# Heavy- and light-chain changes in an antibody against GreA

## The acidic strand and its nonpolar neighbours

The target is the transcription elongation factor GreA, a bacterial protein that helps stalled RNA polymerase resume transcription. The binder is an antibody Fv, a heavy and a light variable domain, numbered sequentially along each chain. Every structure here is a model, and every effect on binding is predicted from such modelled interfaces; nothing is measured.

GreA sequence: MATNKEVVLTYEGLQKLEQELENLKTVKRREVAERIKQALSFGDISENSEYDEAKNEQAYIEGRIFQLENMLKNAKVIDEEDIQTDVVSIGSKVKVLDMEFDEEVEYYIVGSTEADPSQYKISNESPVGKALIGGKIGDIVEVTVPDGVIKFKILEIRK

Starting antibody, heavy and light chains: VH: EVQLVQSGAEVKKPGESLKISCQAFGYNFTDYRSEWIRQMPGQGLEWIGLIRPKIDIINYNENFKGQATLSADKSSSTAYLQWSSLKASDTAMYFCARMLLTSQDPSYEGYWGQGTMVTVSS VL: DVVMTQTPLSLPVTPGEPASISCTSGQSLLNSNGHNRLHWYLQKPGQSPKLLIYKASNRASGVPDRFSGSGSGTDFTLKISRVEAEDVGVYFCSQSLQGPLTFGQGTKLEIK

Predicted complex (target, then binder):
Amino acid sequence: MATNKEVVLTYEGLQKLEQELENLKTVKRREVAERIKQALSFGDISENSEYDEAKNEQAYIEGRIFQLENMLKNAKVIDEEDIQTDVVSIGSKVKVLDMEFDEEVEYYIVGSTEADPSQYKISNESPVGKALIGGKIGDIVEVTVPDGVIKFKILEIRK
Amino acid sequence: EVQLVQSGAEVKKPGESLKISCQAFGYNFTDYRSEWIRQMPGQGLEWIGLIRPKIDIINYNENFKGQATLSADKSSSTAYLQWSSLKASDTAMYFCARMLLTSQDPSYEGYWGQGTMVTVSS
Amino acid sequence: DVVMTQTPLSLPVTPGEPASISCTSGQSLLNSNGHNRLHWYLQKPGQSPKLLIYKASNRASGVPDRFSGSGSGTDFTLKISRVEAEDVGVYFCSQSLQGPLTFGQGTKLEIK
């Protein structure tokens, strides 16, 4: 079921989703259909693991296409001209000092659909993301979470 | 007394999954972060990633993206490492650690679990 | 990734003599607060690594004063003033300036 929620994307995020959708529709969908066709060509298929794997992949592909189409339909793309390097916004890359652990980390502030902890992309709706939005270099921002308050110092803002 | 207790050794076949637990004692689990490190036989240390339960931050070593999954259960003070689709080259000792203290603690201490040996063979 | 290089990789020592281990990083480990994010660990045979020195020069709790750390920026040294039999094991330096956290290759200290 598609959500009615607006999906905020960076330009890079839009390009990636469009590329994934095109690949799924023009390449992967056909490839899995051929795998199913070839698996059905065997005479005794009562334990046809290739058919089962191909059907599972087909279901994933079609589900992912549906998700991507809905996300793109509801997309709002950040105007790159509005991204500044003197204040944190969606689309900013922000180097901070985690004052609790005395450790520097760079976050890329993105919409919730692009969040990916393994790539240091944090949602603008997360506790850390919310606290950083609107901050300036040198600011000490407080992040309120259920378990307490954490402080970050903004060291650098870039596009 | 600060202590990290890991789940026991495991023998696995290629393609199987793994879940290791690391239970924290003697400190407030959510005030610190839990880190995972592995050591292949006769080799050095590889950082897998960390989880910071207080703010739900997880960071991974790019080399293990898509293979390692970190999680935590605040109510049981337990961190977990999951590994999908094991290979023979994933045979290693897996450690959880609390390697760095908060900046408010005047004595920085590093605590490591006892390790979980994982052997992957056919 | 920040590359950490240790020398020597093997260190046979006569008991009572000093030992020195070098660790060099591919970039400065000095953070914006002026702290060197370099740490030393000892892994004794059959054990987990244990912290010896944090932030380049601070001894961890319970670590004997014969262990000392020095250095700043990219070049760091761990010294043991008088090696004892209990000091046998593998010594690792590590950096915590930025992720991924990285370790030196290890220095195996052995008694001759």

The antibody covers a strand-rich surface of GreA. One part is strongly acidic: Asp98, Glu100, Asp102, Glu103 and Glu104 lie close together, with Phe101 among them. Beside it is a nonpolar patch that includes Val128, Val145 and Ile150, with Asp147 at its edge. Tyr120 and Ser118 lie further along.

In the starting model, heavy Arg52 forms salt bridges with GreA Asp98 and Glu100, and heavy Lys54 pairs with Glu100. Heavy Ile55 rests on the nonpolar patch. Light Asn31, Asn33, His35 and Arg37 gather around Asp102. This design is the first incumbent.

## CDR-H1 and the end of CDR-L3

The first mutant carries two changes: heavy Arg33→Pro in CDR-H1 and light Leu101→Ile in CDR-L3. It is predicted to bind far better than the incumbent. Arg33 made a salt bridge with GreA Glu103; Pro33 gives that up and sits against Phe101 instead. Light Leu101 only grazed Glu103, and Ile101 has no steady contact. Nearby, heavy Tyr32 now meets Phe101, Ile57 reaches Val128 and Ile58 reaches Pro117, while Lys54 loses its salt bridge with Glu100. The added nonpolar contact probably outweighs the lost charge pairs, though the two changes are not separated. This mutant becomes the incumbent.

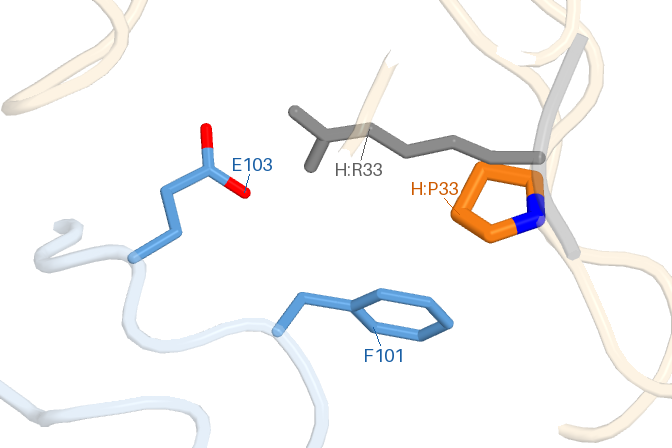
Heavy Arg33→Pro near GreA Phe101 and Glu103, with the old side chain in gray, the new one in orange and the target's residues in blue. Each close-up shows one of several predicted models, with close polar atoms joined by dashes; the text counts only contacts that most of the models share.

## CDR-H2 across the nonpolar patch

The next mutant has one change, heavy Ile57→Leu in CDR-H2. Its predicted affinity is lower. Ile57 packs against GreA Val128, whereas Leu57 turns to Tyr107, and heavy Arg52 picks up contact with Ile150. Since both side chains are nonpolar and similar in size, the difference in branching may be what matters here. The incumbent stays.

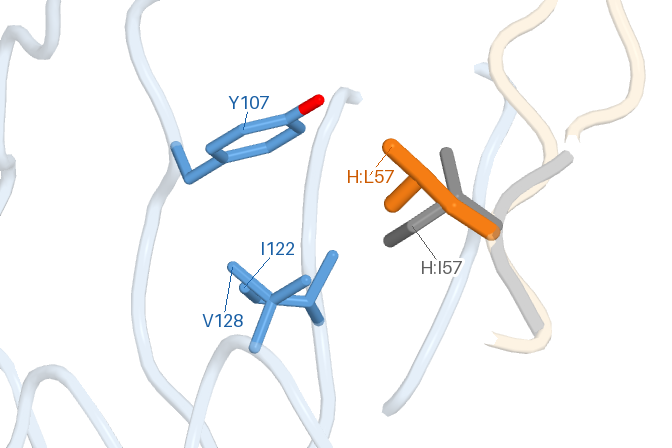
Heavy Ile57→Leu with GreA Tyr107, Ile122 and Val128.

Heavy Lys54→Asn in CDR-H2 is then paired with light Pro100→Phe in CDR-L3. The pair is predicted to destabilize the complex severely. In the incumbent, Lys54 lies along GreA Asp147, Gly148 and Ile150, and light Pro100 makes only marginal contact with Tyr120. The mutant's model offers no trustworthy placement, so its new contacts cannot be read. Asn is shorter than Lys and has no positive charge to set near Asp147, which may contribute, but neither change can be blamed alone. The incumbent is kept.

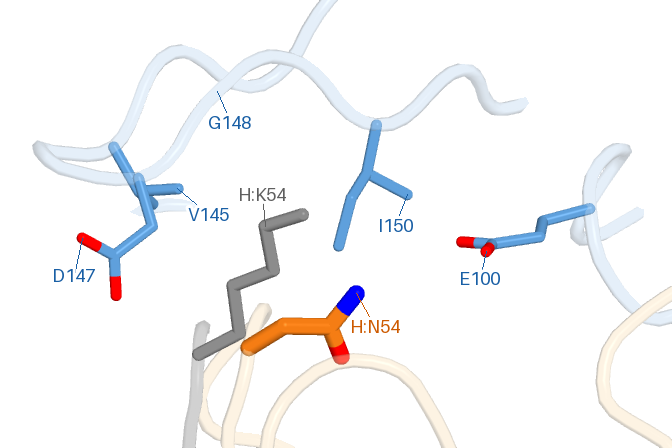
Heavy Lys54→Asn, with the variant laid onto the earlier design's pose, near GreA Glu100, Val145, Asp147, Gly148 and Ile150.

Another double mutant combines heavy Arg52→Leu in CDR-H2 with light Gly99→Asn in CDR-L3. A large loss of binding is predicted. Arg52 holds a salt bridge with GreA Asp98 and also covers Phe101; light Gly99 merely brushes Tyr120. Again the mutant cannot be placed with confidence. Leu could still offer nonpolar contact but cannot pair with an acid, a likely reason for the loss, although the light-chain change may share in it. The incumbent stands.

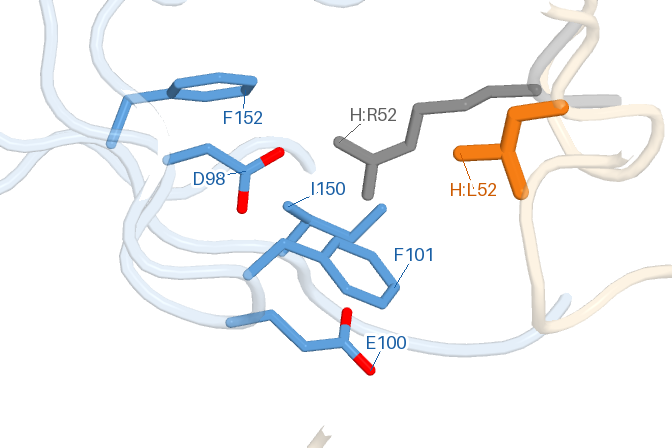
Heavy Arg52→Leu, with the variant laid onto the earlier design's pose, near GreA Asp98, Glu100, Phe101, Ile150 and Phe152.

Three changes come together next: heavy Asn59→Tyr in CDR-H2, heavy Leu101→Glu in CDR-H3 and light Gly99→Ile in CDR-L3. This mutant is predicted to bind worse. On paper it gains contacts: Tyr59 keeps GreA Tyr120 and adds packing on Val105 and a hydrogen bond to Tyr107, and light Ile99 settles on Tyr120. Glu101, like Leu101, hardly reaches the target. Elsewhere, heavy Tyr60 loses Pro117, heavy Lys65 loses Ser118 and light Asn31 loses Glu104. Placing a negative Glu101 close to GreA Glu100 may also be unfavorable, but the three changes cannot be ranked. The incumbent remains.

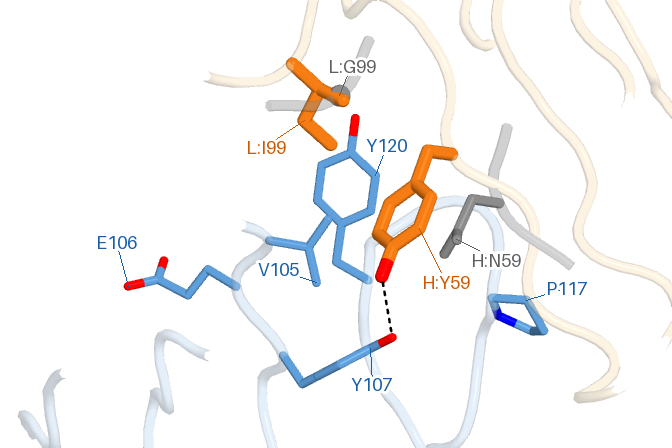
Heavy Asn59→Tyr and light Gly99→Ile near GreA Val105, Glu106, Tyr107, Pro117 and Tyr120.

The next change stands alone: heavy Ile55→Lys in CDR-H2. It is predicted to destabilize the complex by a wide margin. Ile55 is buried against GreA Val128, Val145, Ile150 and Phe152, all nonpolar. With Lys55 the model no longer yields a dependable pose. A charged side chain is probably costly to bury among such neighbours. The incumbent is unchanged.

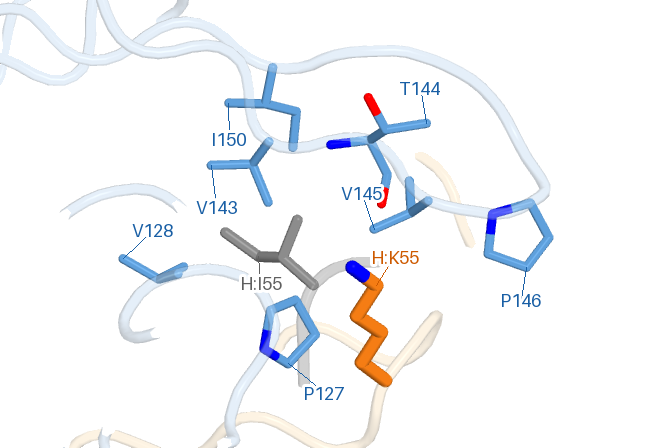
Heavy Ile55→Lys, with the variant laid onto the earlier design's pose, near GreA Pro127, Val128, Val143, Thr144, Val145, Pro146 and Ile150.

## CDR-L1 beside Asp102

On the light chain, a single change tests Arg37→Lys in CDR-L1. The mutant is predicted to bind better. Arg37 forms a salt bridge with GreA Asp102, and its side chain hydrogen-bonds to the backbone of Phe101 and Asp102. Lys37 keeps the Asp102 salt bridge and the hydrogen bond to that residue's backbone, gives up the one to Phe101, and adds a salt bridge with Glu103. Heavy Ile58 loses its contact with Pro117. Pairing one positive charge with two acids plausibly favors Lys. This mutant is the new incumbent.

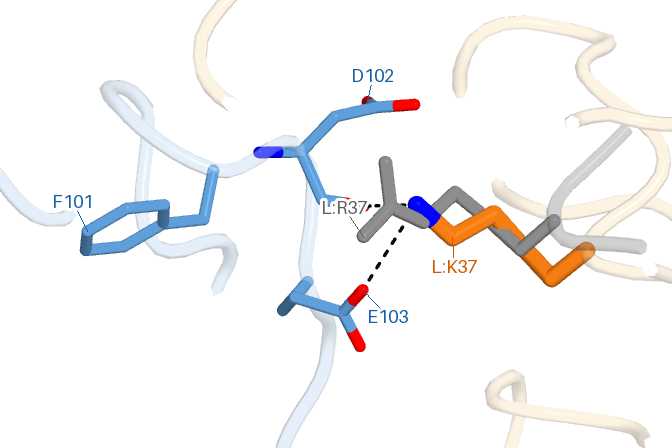
Light Arg37→Lys near GreA Phe101, Asp102 and Glu103.

## The CDR-H3 tip and Arg52

Heavy Leu101→Phe, in CDR-H3, is tried by itself. Predicted affinity is essentially unchanged. Leu101 sits at the margin of GreA Glu100 and Phe101, and Phe101 of the heavy chain touches only the target's Phe101, just as lightly. A residue this peripheral probably has little influence when one nonpolar side chain replaces another. The incumbent holds.

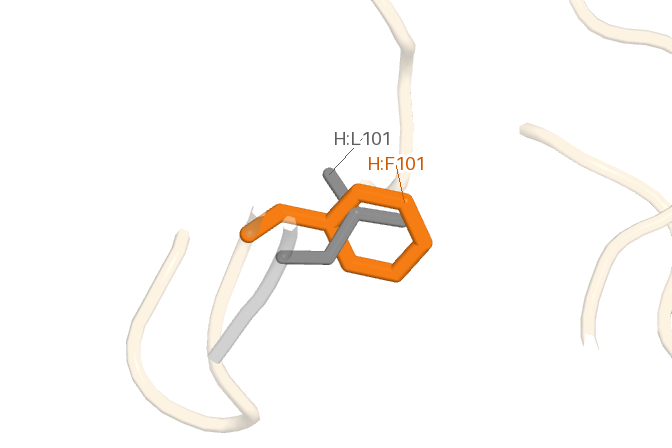
Heavy Leu101→Phe, with no target residue close enough to be drawn.

Heavy Arg52 is changed again, now alone, as Arg52→Asn. The predicted loss is large. In the incumbent Arg52 bridges to GreA Asp98 and lies over Phe101 and Ile150; the Asn52 mutant has no pose that can be relied on. Asn is polar but uncharged and shorter, so it likely cannot replace either role. With no second change present, this result ties the loss to position 52 itself. The incumbent stays in place.

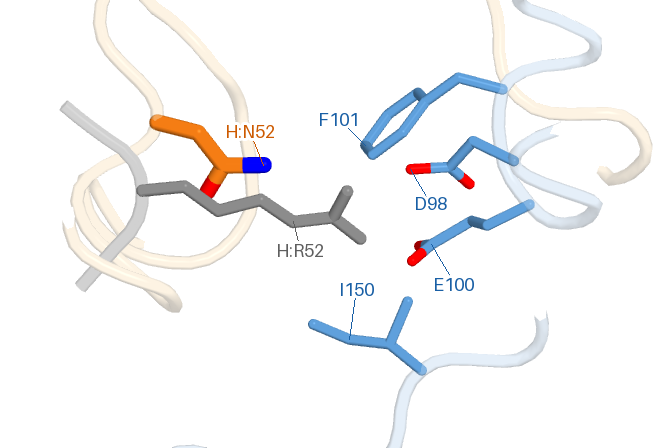
Heavy Arg52→Asn near GreA Asp98, Glu100, Phe101 and Ile150.

Heavy Leu101→Phe returns alongside heavy Thr102→Lys, also in CDR-H3, and light Pro100→Arg in CDR-L3. Together they are predicted to stabilize the complex. Thr102 packs against GreA Glu100 and Phe101; Lys102 does the same and adds a salt bridge with Glu100. Light Arg100 now packs on Tyr120, where Pro100 had only slight contact. Heavy Asp56 gains Pro127, Ile58 regains Pro117, and the backbones of Tyr60 and Pro117 hydrogen-bond. Against this, heavy Lys54 and Lys74 lose their contacts with Asp147. Because Leu101→Phe alone made no real difference, the gain more likely comes from Lys102, Arg100 or both; the new charge pair is one plausible source. This mutant replaces the incumbent.

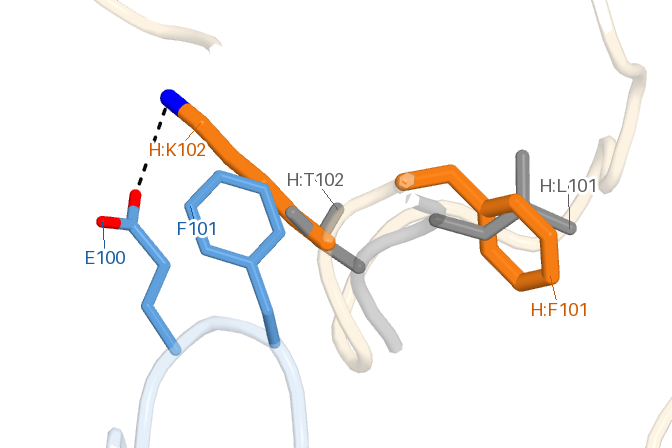
Heavy Thr102→Lys and Leu101→Phe near GreA Glu100 and Phe101.

## Around the heavy-chain loops

Two heavy-chain changes follow: Asp31→Pro in CDR-H1 and Asn59→Ser in CDR-H2. The mutant is predicted to bind far worse. Residue 31 makes only slight contact with GreA Phe101 either way. Asn59 hydrogen-bonds to Tyr107 and packs on Tyr120; the smaller Ser59 keeps only the packing. Ile57 shifts from Val128 to Tyr107, Ile55 loses Phe152 and Asp56 loses Pro127. The lost hydrogen bond may matter, but these contacts do not fully account for so large a drop, nor do they separate the two changes. The incumbent is retained.

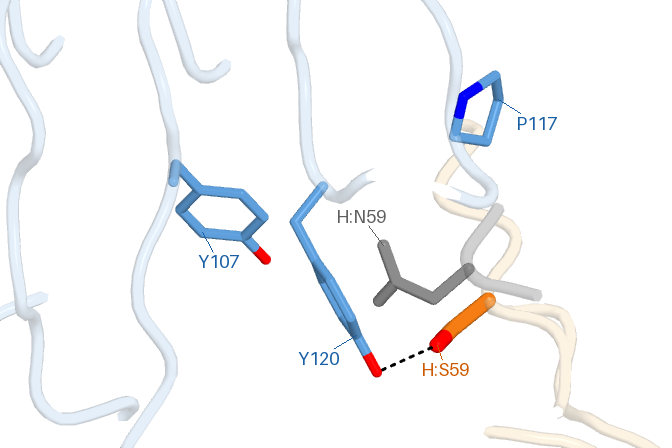
Heavy Asn59→Ser near GreA Tyr107, Pro117 and Tyr120.

A triple mutant changes heavy Thr30→Arg and Tyr32→Phe in CDR-H1 and Ser103→Arg in CDR-H3. It is predicted to bind about as well as the incumbent. Arg30 forms a salt bridge with GreA Asp147, which Thr30 hardly met, and Lys54 regains contact with the same residue. Phe32 still packs on Phe101. Arg103 keeps the backbone-to-backbone hydrogen bond with Glu100 but loses the one its predecessor's side chain made to that backbone. Gains and losses may cancel. The incumbent carries on.

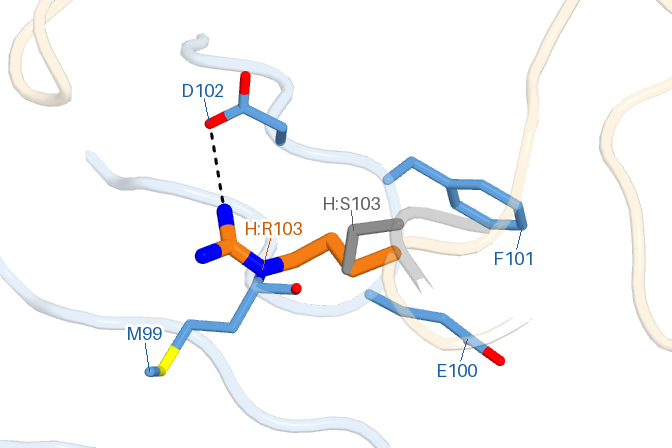
Heavy Ser103→Arg near GreA Met99, Glu100, Phe101 and Asp102.

Position 103 is then changed alone, heavy Ser103→Asn. No meaningful shift in affinity is predicted. The backbone pairing with GreA Glu100 survives; the side chain's hydrogen bond moves from the backbone of Glu100 to that of Met99, and Asn103 also packs on Asp102. Both side chains are polar and can hydrogen-bond, which probably explains the tolerance. The incumbent is not replaced.

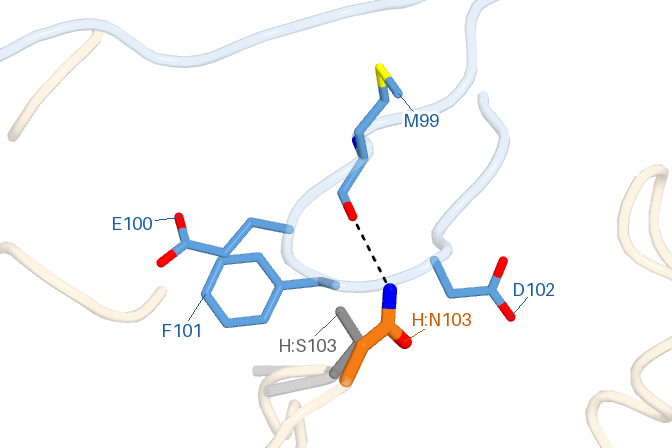
Heavy Ser103→Asn near GreA Met99, Glu100, Phe101 and Asp102.

## CDR-H2 with the light-chain loops

This mutant joins heavy Ile55→Tyr in CDR-H2 to light Ser32→Asn in CDR-L1 and light Arg100→Leu in CDR-L3. A severe predicted loss follows, and the modelled antibody moves to a different site. Ile55 had covered GreA Val128, Val143, Ile150 and Phe152; Tyr55 lies against Leu14 and Glu18. Light Ser32 had hydrogen-bonded to Glu104 through both backbone and side chain, while Asn32 meets Glu81 and Ile83. Light Leu100 packs on Lys76 rather than Tyr120. Tyr is bulkier than Ile and may fit the original patch poorly, but the three changes remain entangled. The incumbent stays.

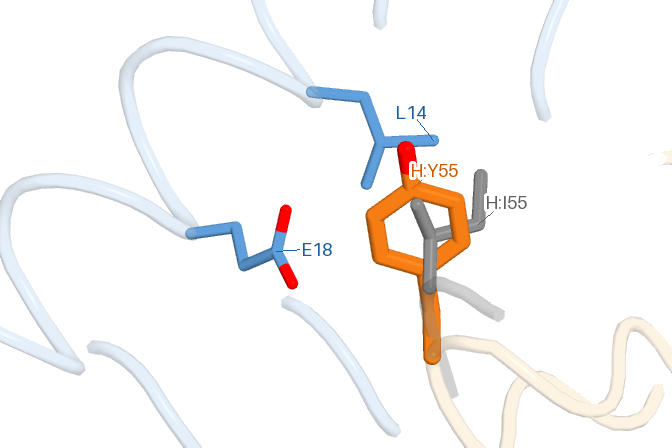
Heavy Ile55→Tyr, with the old binder laid onto the new pose, near GreA Leu14 and Glu18.

Light Asn33→Ser in CDR-L1 is a lone change. Predicted binding is about the same. Asn33 hydrogen-bonds to GreA Asp102, and so does Ser33; heavy Ile57 additionally touches Tyr107. Keeping a polar partner for the acid is probably enough. The incumbent is not displaced.

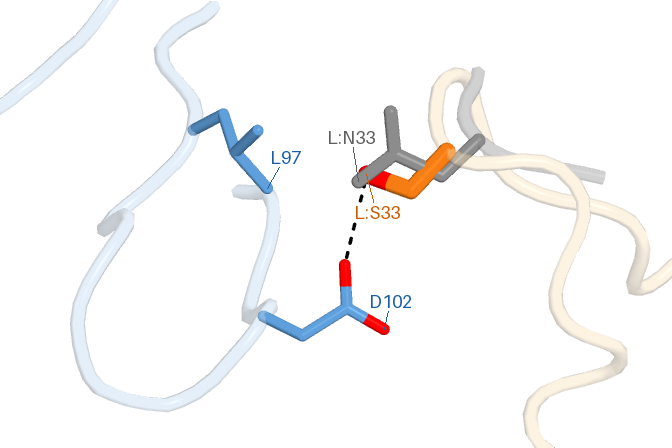
Light Asn33→Ser near GreA Leu97 and Asp102.

## What this surface wants from a binder

The overall best is therefore the incumbent with heavy Pro33, Phe101 and Lys102 and light Lys37, Arg100 and Ile101. It is predicted to bind far better than the starting antibody, though its modelled interface deserves only moderate confidence.

Best design, heavy and light chains: VH: EVQLVQSGAEVKKPGESLKISCQAFGYNFTDYPSEWIRQMPGQGLEWIGLIRPKIDIINYNENFKGQATLSADKSSSTAYLQWSSLKASDTAMYFCARMLFKSQDPSYEGYWGQGTMVTVSS VL: DVVMTQTPLSLPVTPGEPASISCTSGQSLLNSNGHNKLHWYLQKPGQSPKLLIYKASNRASGVPDRFSGSGSGTDFTLKISRVEAEDVGVYFCSQSLQGRITFGQGTKLEIK

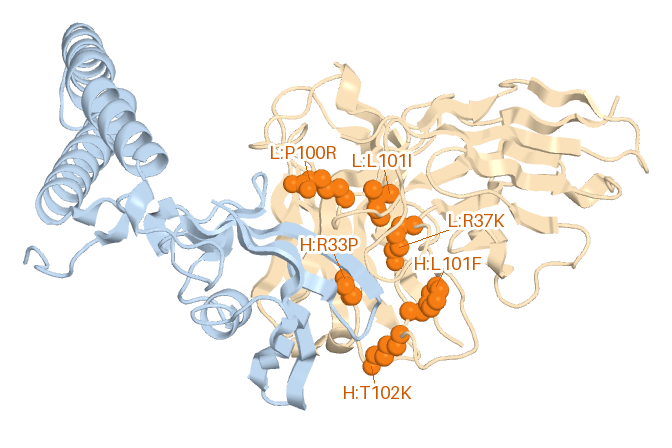
The whole final complex, with GreA in pale blue, the antibody in pale orange and the side chains that differ from the start as orange spheres.

The predictions favor positive charge against the acidic strand, placed precisely. Heavy Arg52 is the clearest case: Asn alone, and Leu in company, both bring large predicted losses. Light position 37 favors Lys over Arg, and heavy Lys102 is promising, though its benefit is not separated from that of light Arg100. Heavy Lys54 looks worth keeping, on the weaker evidence of a double mutant.

The nonpolar patch calls for a compact nonpolar side chain at heavy 55. Lys is clearly disfavored there, and Tyr appears only in a failing combination. Heavy 57 favors Ile over Leu. Pro33 beside Phe101 accompanies a large predicted gain, shared with light Ile101.

Heavy Asn59 is best left alone for now, since both replacements came in weaker mutants with other changes. Some freedom exists at heavy 103, where Ser and Asn score alike, at light 33, where Asn and Ser do, and at heavy 101, where Leu and Phe do. What to avoid is stripping charge from Arg52, burying charge at position 55, or assuming that more contacts must mean stronger predicted binding.